Engineer: The target is the flavin mononucleotide phosphatase YigB from Burkholderiales: MLDAAFSVFLAERQRVDLYADSLPALQRLAARWPLFALSNGNADLARIGLQPWFRGSLAAREFGVGKPDPRIFAAACERLGCAPNEVLHVGDDLRLDVHGALDAGMQAAWVRRDGEGGEGDIIRPGVRCWQGPDLLALADRLGV

The starting design is a 68-residue minibinder: MNPSAIILQVIRPGAKLKISPPLLEELRFYYRRYIASGRSEADRRELEELIWDNNISSAFARRVEREV

This is the structural model for those sequences.
């Protein structure tokens, strides 16, 4: 569902603006690691202007199930050619992204733009991930 | 964390999502109908599809539900 008519429909219902830190951070990350985009919703990387930085993308509609189902995480890892435990999943939803990725055997990072979270490692029963306020903080945490 | 590759949810962690007033009213309408139906499975699925397709966060959706 990513044809031109759908793209126009999506643009009329919502607006997506890159945060100022996103492109610099993604450039730093992409210089060191392959990046893959994974979303439940419809996201057009070309329309956002980010396609060159990503090796591929997967949306739940294409795949048939969405996060937190382990099958979509496994599919993304397979397209990357990596075992799940070698892959970091970055998202903003505790259940869908953090718990979903950890349950799929992946590493997890929780990026929270709403100012509600802190910065640093979370270690508690069933949750082991990093959280931070933006993608530059993530890049800093990963040493790039 | 020492990954070999990174998977990202781009919308919201990387890009701010602004929901149009018509989409917000649509979301409110589906929530009111869902609640009025006694939280029926059919209405729940329609809500989830709307939320999913439009990249609406769980936190925002819960706020809308509480307000209706």
């Amino acid at each position: 569902m990513l044809d031109a008519a759908f793209s126009v429909f999506l643009a009329e219902r919502q607006r997506v603006d890159l945060y100022a830190d996103s492109l610099p951070a993604l450039q730093r990350l992409a210089a060191r690691w392959p990046l893959f985009a994974l979303s439940n919703g419809n996201a057009d990387l070309a329309r956002i202007g980010l396609q060159p930085w990503f090796r591929g993308s997967l949306a739940a509609r294409e795949f048939g199930v969405g996060k937190p189902d382990p099958r979509i995480f496994a599919a993304a890892c397979e397209r990357l050619g990596c075992a799940p435990n070698e892959v970091l999943h970055v998202g903003d939803d505790l259940r869908l992204d953090v718990h979903g990725a950890l349950d799929a055997g992946m590493q997890a990072a929780w990026v929270r733009r709403d100012g509600e979270g802190g910065e640093g490692d979370i270690i508690r029963p069933g949750v082991r991930c990093w959280q931070g306020p933006d993608l530059l903080a993530l890049a800093d945490r990963l040493g790039v | 964390m020492n990954p070999s590759a990174i998977i990202l949810q781009v919308i919201r962690p990387g890009a701010k999502l602004k929901i149009s007033p018509p989409l917000l009213e649509e979301l409110r309408f589906y929530y009111r109908r869902y609640i009025a139906s006694g939280r029926s499975e059919a209405d729940r699925r329609e809500l989830e599809e709307l939320i999913w397709d439009n990249n609406i966060s769980s936190a925002f959706a819960r706020r809308v539900e509480r307000e209706v």

Where does it sit?

Analyst: Its first strand pairs between the target strands carrying Phe36 and Val90, and a loop and helices make further contacts. All structures and outcomes here are model predictions, plausible but untested.

Engineer: The start is our template, the best design so far. Round one makes S4K, Q9A and S58Y. These residues hydrogen-bond to the target's Glu86 backbone, Lys67 and Asp93, respectively.

Analyst: The predicted effect is negative. Binder Lys4 gains a salt bridge to target Glu86, but the other two bonds vanish and the pose shifts. Those losses may outweigh the gain.

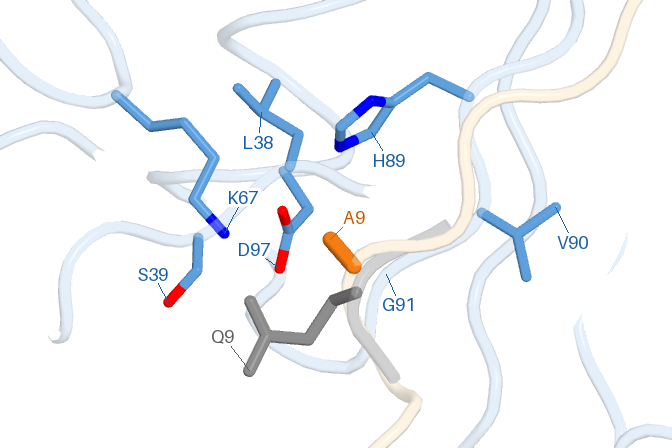
Q9A near target Ser39 and Lys67, with the old side chain gray, the new one orange and target residues blue. Dashes in these pictures mark polar contacts in a single prediction; the text goes by what most predictions agree on, which may be fewer bonds.

Engineer: Next come I7N, I11L, L23F and L50T. Binder Ile7 nestles against target Leu38, Val87 and Met106, Ile11 meets Val16, and both leucines lie near Arg13.

Analyst: The predicted effect is strongly negative, with no reliable pose. Burying polar asparagine among greasy side chains is a plausible cause.

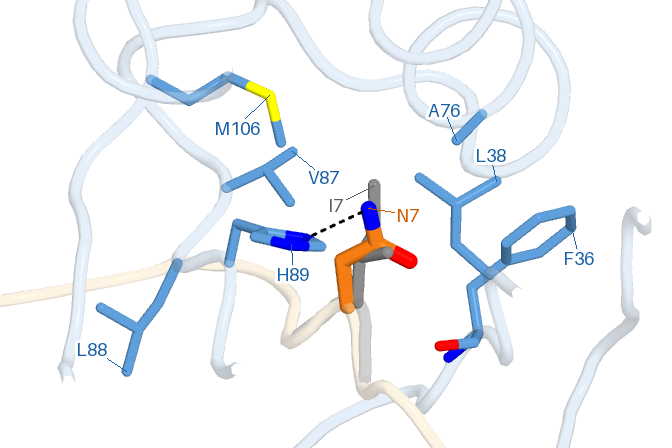
I7N with target Leu38, Val87 and Met106.

Engineer: What about P3R, R12N, A15G and W52R? In order, the old residues touch target Leu88, Asp92, Leu18 and Asn40.

Analyst: The binder has no dependable placement, a large negative predicted effect. Losing hydrophobic packing and the salt bridge to target Asp92 could both contribute.

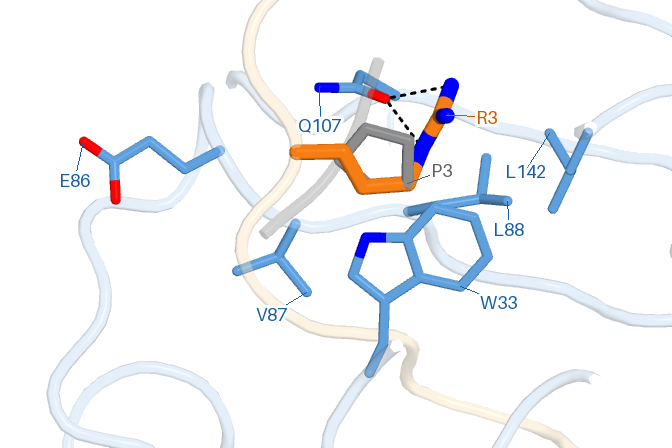
P3R with target Trp33, Leu88 and Leu142.

Engineer: Round four tries I7Y, S20M, L23N and D53H. Besides Ile7 in its pocket, binder Ser20 and Leu23 contact target Arg13, and Asp53 pairs with Arg61.

Analyst: Sharply negative in the prediction, and the pose is uncertain. Tyrosine may be too bulky for that pocket.

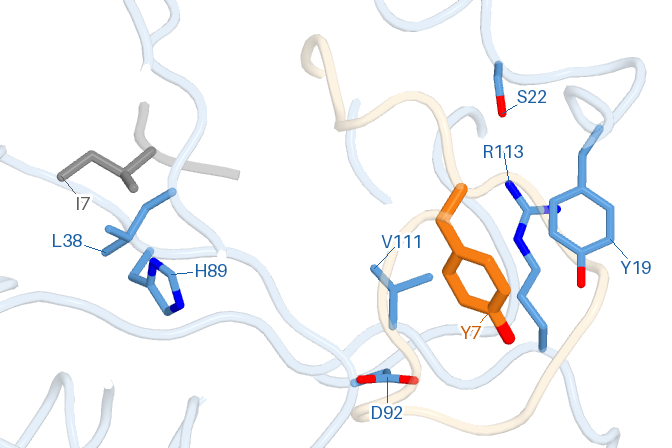
I7Y with target Leu38 and His89 among the residues drawn.

Engineer: And I6Y, L8Y and W52I? Binder Ile6 and Leu8 flank target Leu35, while Trp52 rests on Asn40 and Val65.

Analyst: No convincing complex forms, so the predicted effect is very negative. Two tyrosines might crowd the strand or bury unpaired hydroxyls.

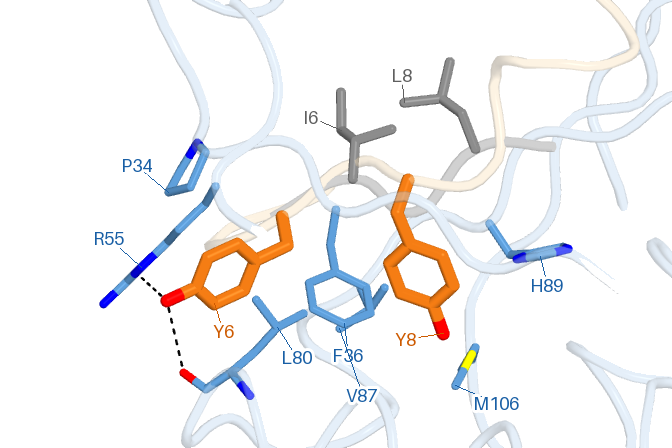
L8Y and I6Y with target Pro34, Phe36 and Val87.

Engineer: Round six combines P13H, A15R, K16W and S58Y, at residues touching target Val111, Leu18, Tyr19 and Asp93, respectively.

Analyst: The predicted effect is heavily negative, without a trustworthy pose. Three larger side chains may overfill the space around the binder's loop.

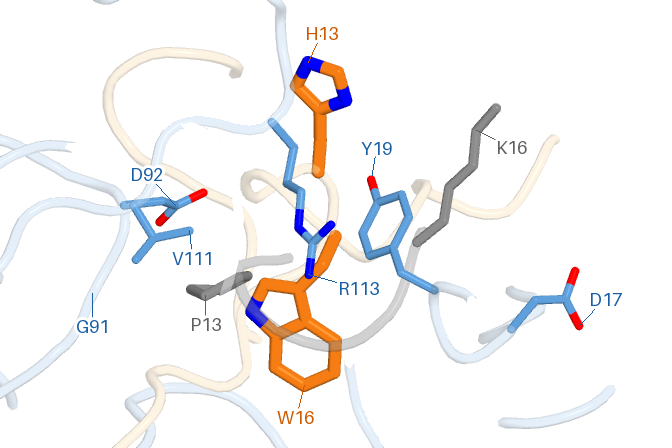
K16W and P13H with target Tyr19, Asp92 and Val111.

Engineer: How about P3S, I6Q and S58R? Binder Pro3 leans on target Leu88, Ile6 on Trp33 and Leu35, and Ser58 bonds to Asp93.

Analyst: Strongly negative, the model predicts, with the placement unresolved. Making two hydrophobic contacts polar probably loosens the strand.

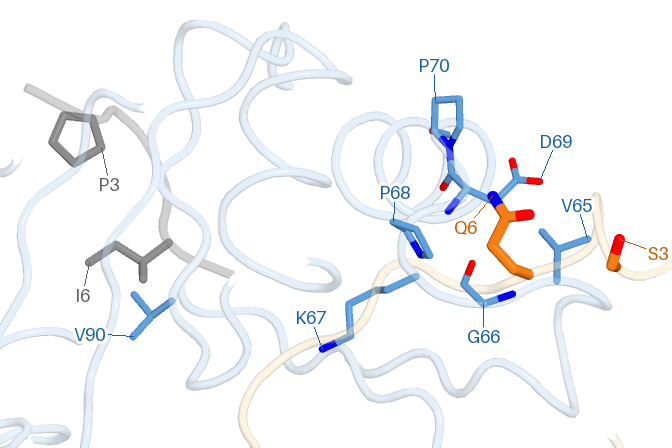
I6Q and P3S with target Lys67, Pro68 and Val90.

Engineer: Then Q9L, S20L, W52E and N55H. The old residues contact target Lys67, Arg13, Asn40 and Asn42, in that order.

Analyst: The predicted effect is large and negative, with no firm pose. Lost hydrogen bonds may contribute, but the edits can't be separated.

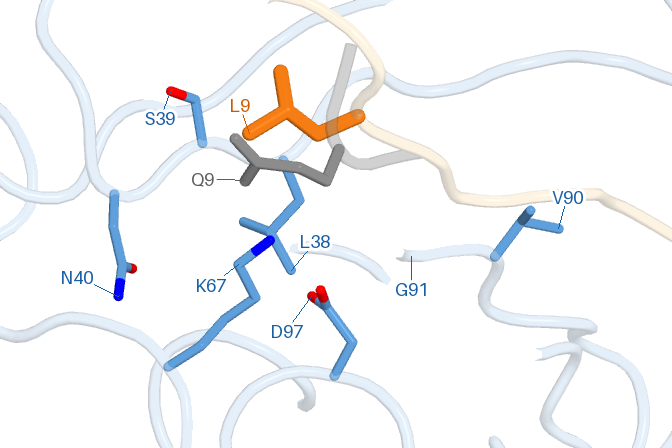
Q9L with target Ser39, Lys67 and Asp97.

Engineer: Round nine makes I11E, K16L and S58Y. Binder Ile11 touches target Val16 and Ala43, Lys16 lies along Tyr19, and Ser58 bonds to Asp93.

Analyst: The predicted effect is strongly positive, and this becomes the template. Binder Glu11 forms a salt bridge with target Lys67, replacing Gln9's hydrogen bond. Binder Leu16 settles against target Leu26, Phe54 and Leu135, while Tyr58 has no lasting contact. Charge pairing and hydrophobic burial probably share the credit.

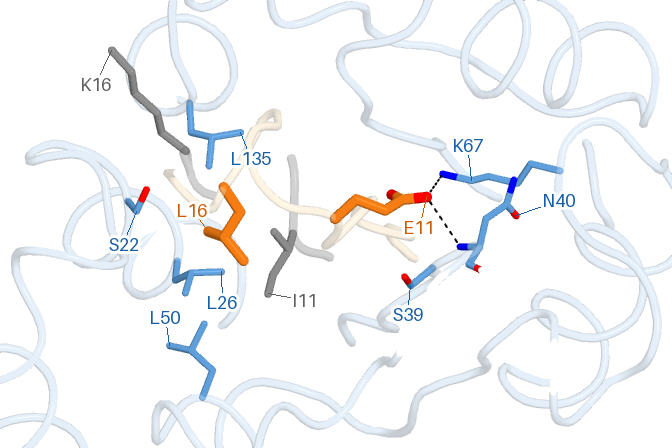
K16L and I11E with target Leu26, Lys67 and Leu135.

Engineer: From there, M1V, L16S and E49N? Binder Met1 covers target Trp130 and Leu142, Leu16 fills its new patch, and Glu49 pairs with Arg61.

Analyst: The pose becomes unreliable, a steeply negative predicted effect. Serine is likely too small and polar for that patch, though the other edits may also cost contacts.

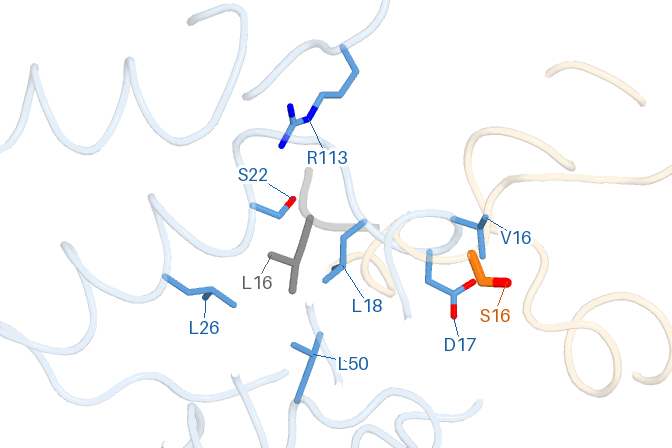
L16S with target Ser22, Leu26 and Leu50.

Engineer: Round eleven has S4G, V10F, L16Q and L17F. These positions meet target Glu86, Leu45, Leu26 and Ile48, respectively.

Analyst: The predicted effect is strongly negative, with no credible placement. Binder position 16 turns polar again, which makes it a suspect.

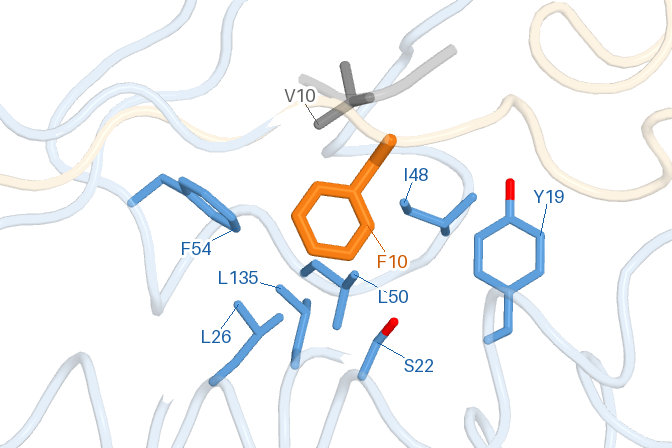
V10F with target Ile48, Leu50 and Phe54.

Engineer: What of S4K, Q9A, V10F and W52D? Binder Ser4 bonds to target Glu86's backbone, Gln9 now touches Gly91 and Asp97, Val10 meets Ala37 and Leu45, and Trp52 lies on Asn42 and Arg61.

Analyst: A positive predicted effect, and all four edits join the template. Binder Lys4 and Asp52 form salt bridges with target Glu86 and Arg61, and Phe10 extends its packing to Leu38 and Ser39. S4K and Q9A were part of round one's setback; perhaps binder Gln9 is dispensable now that Glu11 holds target Lys67.

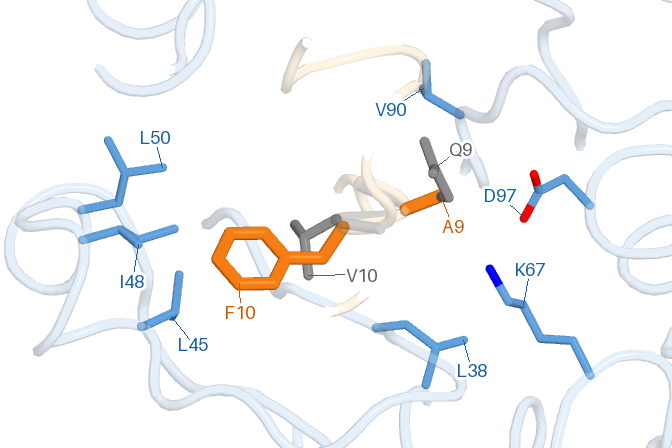
V10F and Q9A with target Leu38, Leu45 and Lys67.

Engineer: Next are I7F, L8D and K18I. Binder Ile7 occupies its pocket, Leu8 touches target Phe54 and Val90, and Lys18 runs along Asp17 and Tyr19.

Analyst: Predictions put the effect as very negative, with no settled pose. Aspartate would bury a charge, and phenylalanine may crowd the pocket.

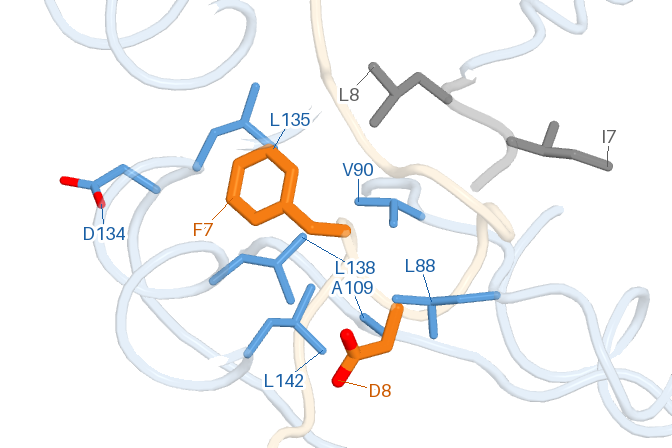
I7F and L8D with target Leu88, Val90 and Leu135.

Engineer: And L8F, D43L and D53E? Binder Leu8 sits by target Phe54, Asp43 has no regular contact, and Asp53 grazes Asn42.

Analyst: The predicted effect is neutral, so the template stays. Binder Phe8 also reaches target Leu26, Leu35 and Leu135, while the other two make little or no contact. The salt bridge to target Arg61 passes from binder Asp52 to Glu49. A nonpolar ring seems to fit at position 8 without a clear benefit.

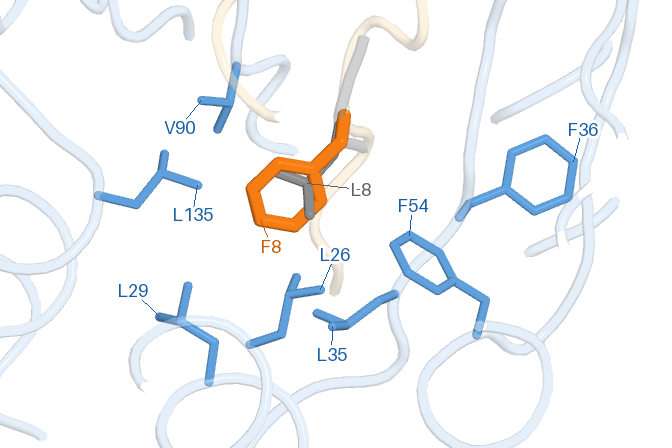
L8F with target Leu26, Phe54 and Leu135.

Engineer: Round fifteen tries G14D, L17F and S20Y. Binder Gly14 skims target Asp92, Leu17 touches Ile48, and Ser20 brushes Asp17.

Analyst: Strongly negative, by prediction. Both rings add contacts, but binder Asp14 lands near target Asp92 and Asp97, and Arg12 loses its salt bridge to Asp17. Repulsion between the acids is a likely factor.

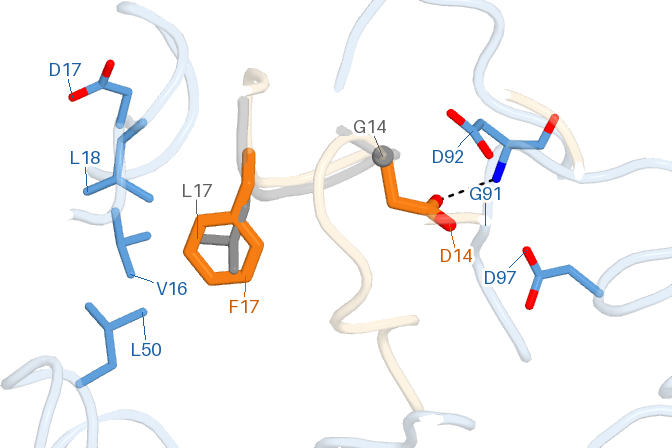
L17F and G14D with target Leu18, Asp92 and Asp97.

Engineer: What about P3Q, L16E, L17W and P22A? The first three touch target Leu88, Leu26 and Ile48, and binder Pro22 makes no steady contact.

Analyst: The predicted effect is large and negative. Binder Gln3 and Trp17 add contacts, but Glu16 leaves target Leu26 and lies against Leu135. A charge in those oily surroundings is probably costly.

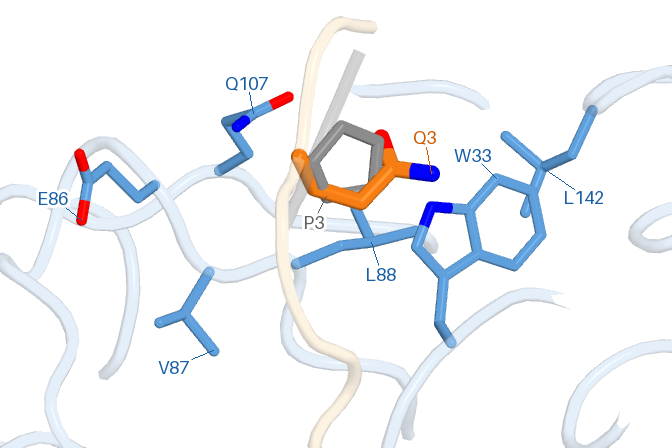
P3Q with target Trp33, Val87 and Leu88.

Engineer: Which design comes out best?

Analyst: Round twelve's, carrying S4K, Q9A, V10F, I11E, K16L, W52D and S58Y. Its predicted effect relative to the start is strongly positive, and its modelled interface is confident: MNPKAIILAFERPGALLKISPPLLEELRFYYRRYIASGRSEADRRELEELIDDNNISYAFARRVEREV

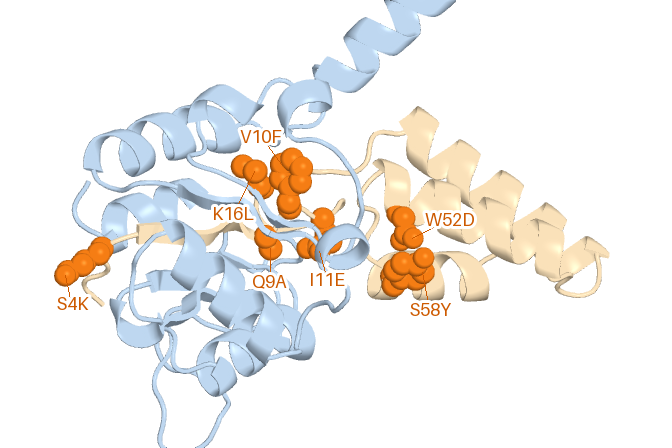
The final complex, with the target pale blue, the binder pale orange and side chains that differ from the start as orange spheres.

Engineer: So what does this target want?

Analyst: The predictions favor a backbone-paired strand with hydrophobic side chains: binder Ile6, Ile7, and leucine or phenylalanine at 8. Beyond it, they favor Phe10 against target Leu45 and Leu16 against Leu26. Complementary charges complete the interface, with binder Lys4, Glu11 and Asp52 facing target Glu86, Lys67 and Arg61.

They disfavor polar residues at binder positions 6, 7, 8 and 16, rings at 7, and an acid at 14 beside target Asp92 and Asp97. Every round changes several residues together, so each of these preferences is an inference.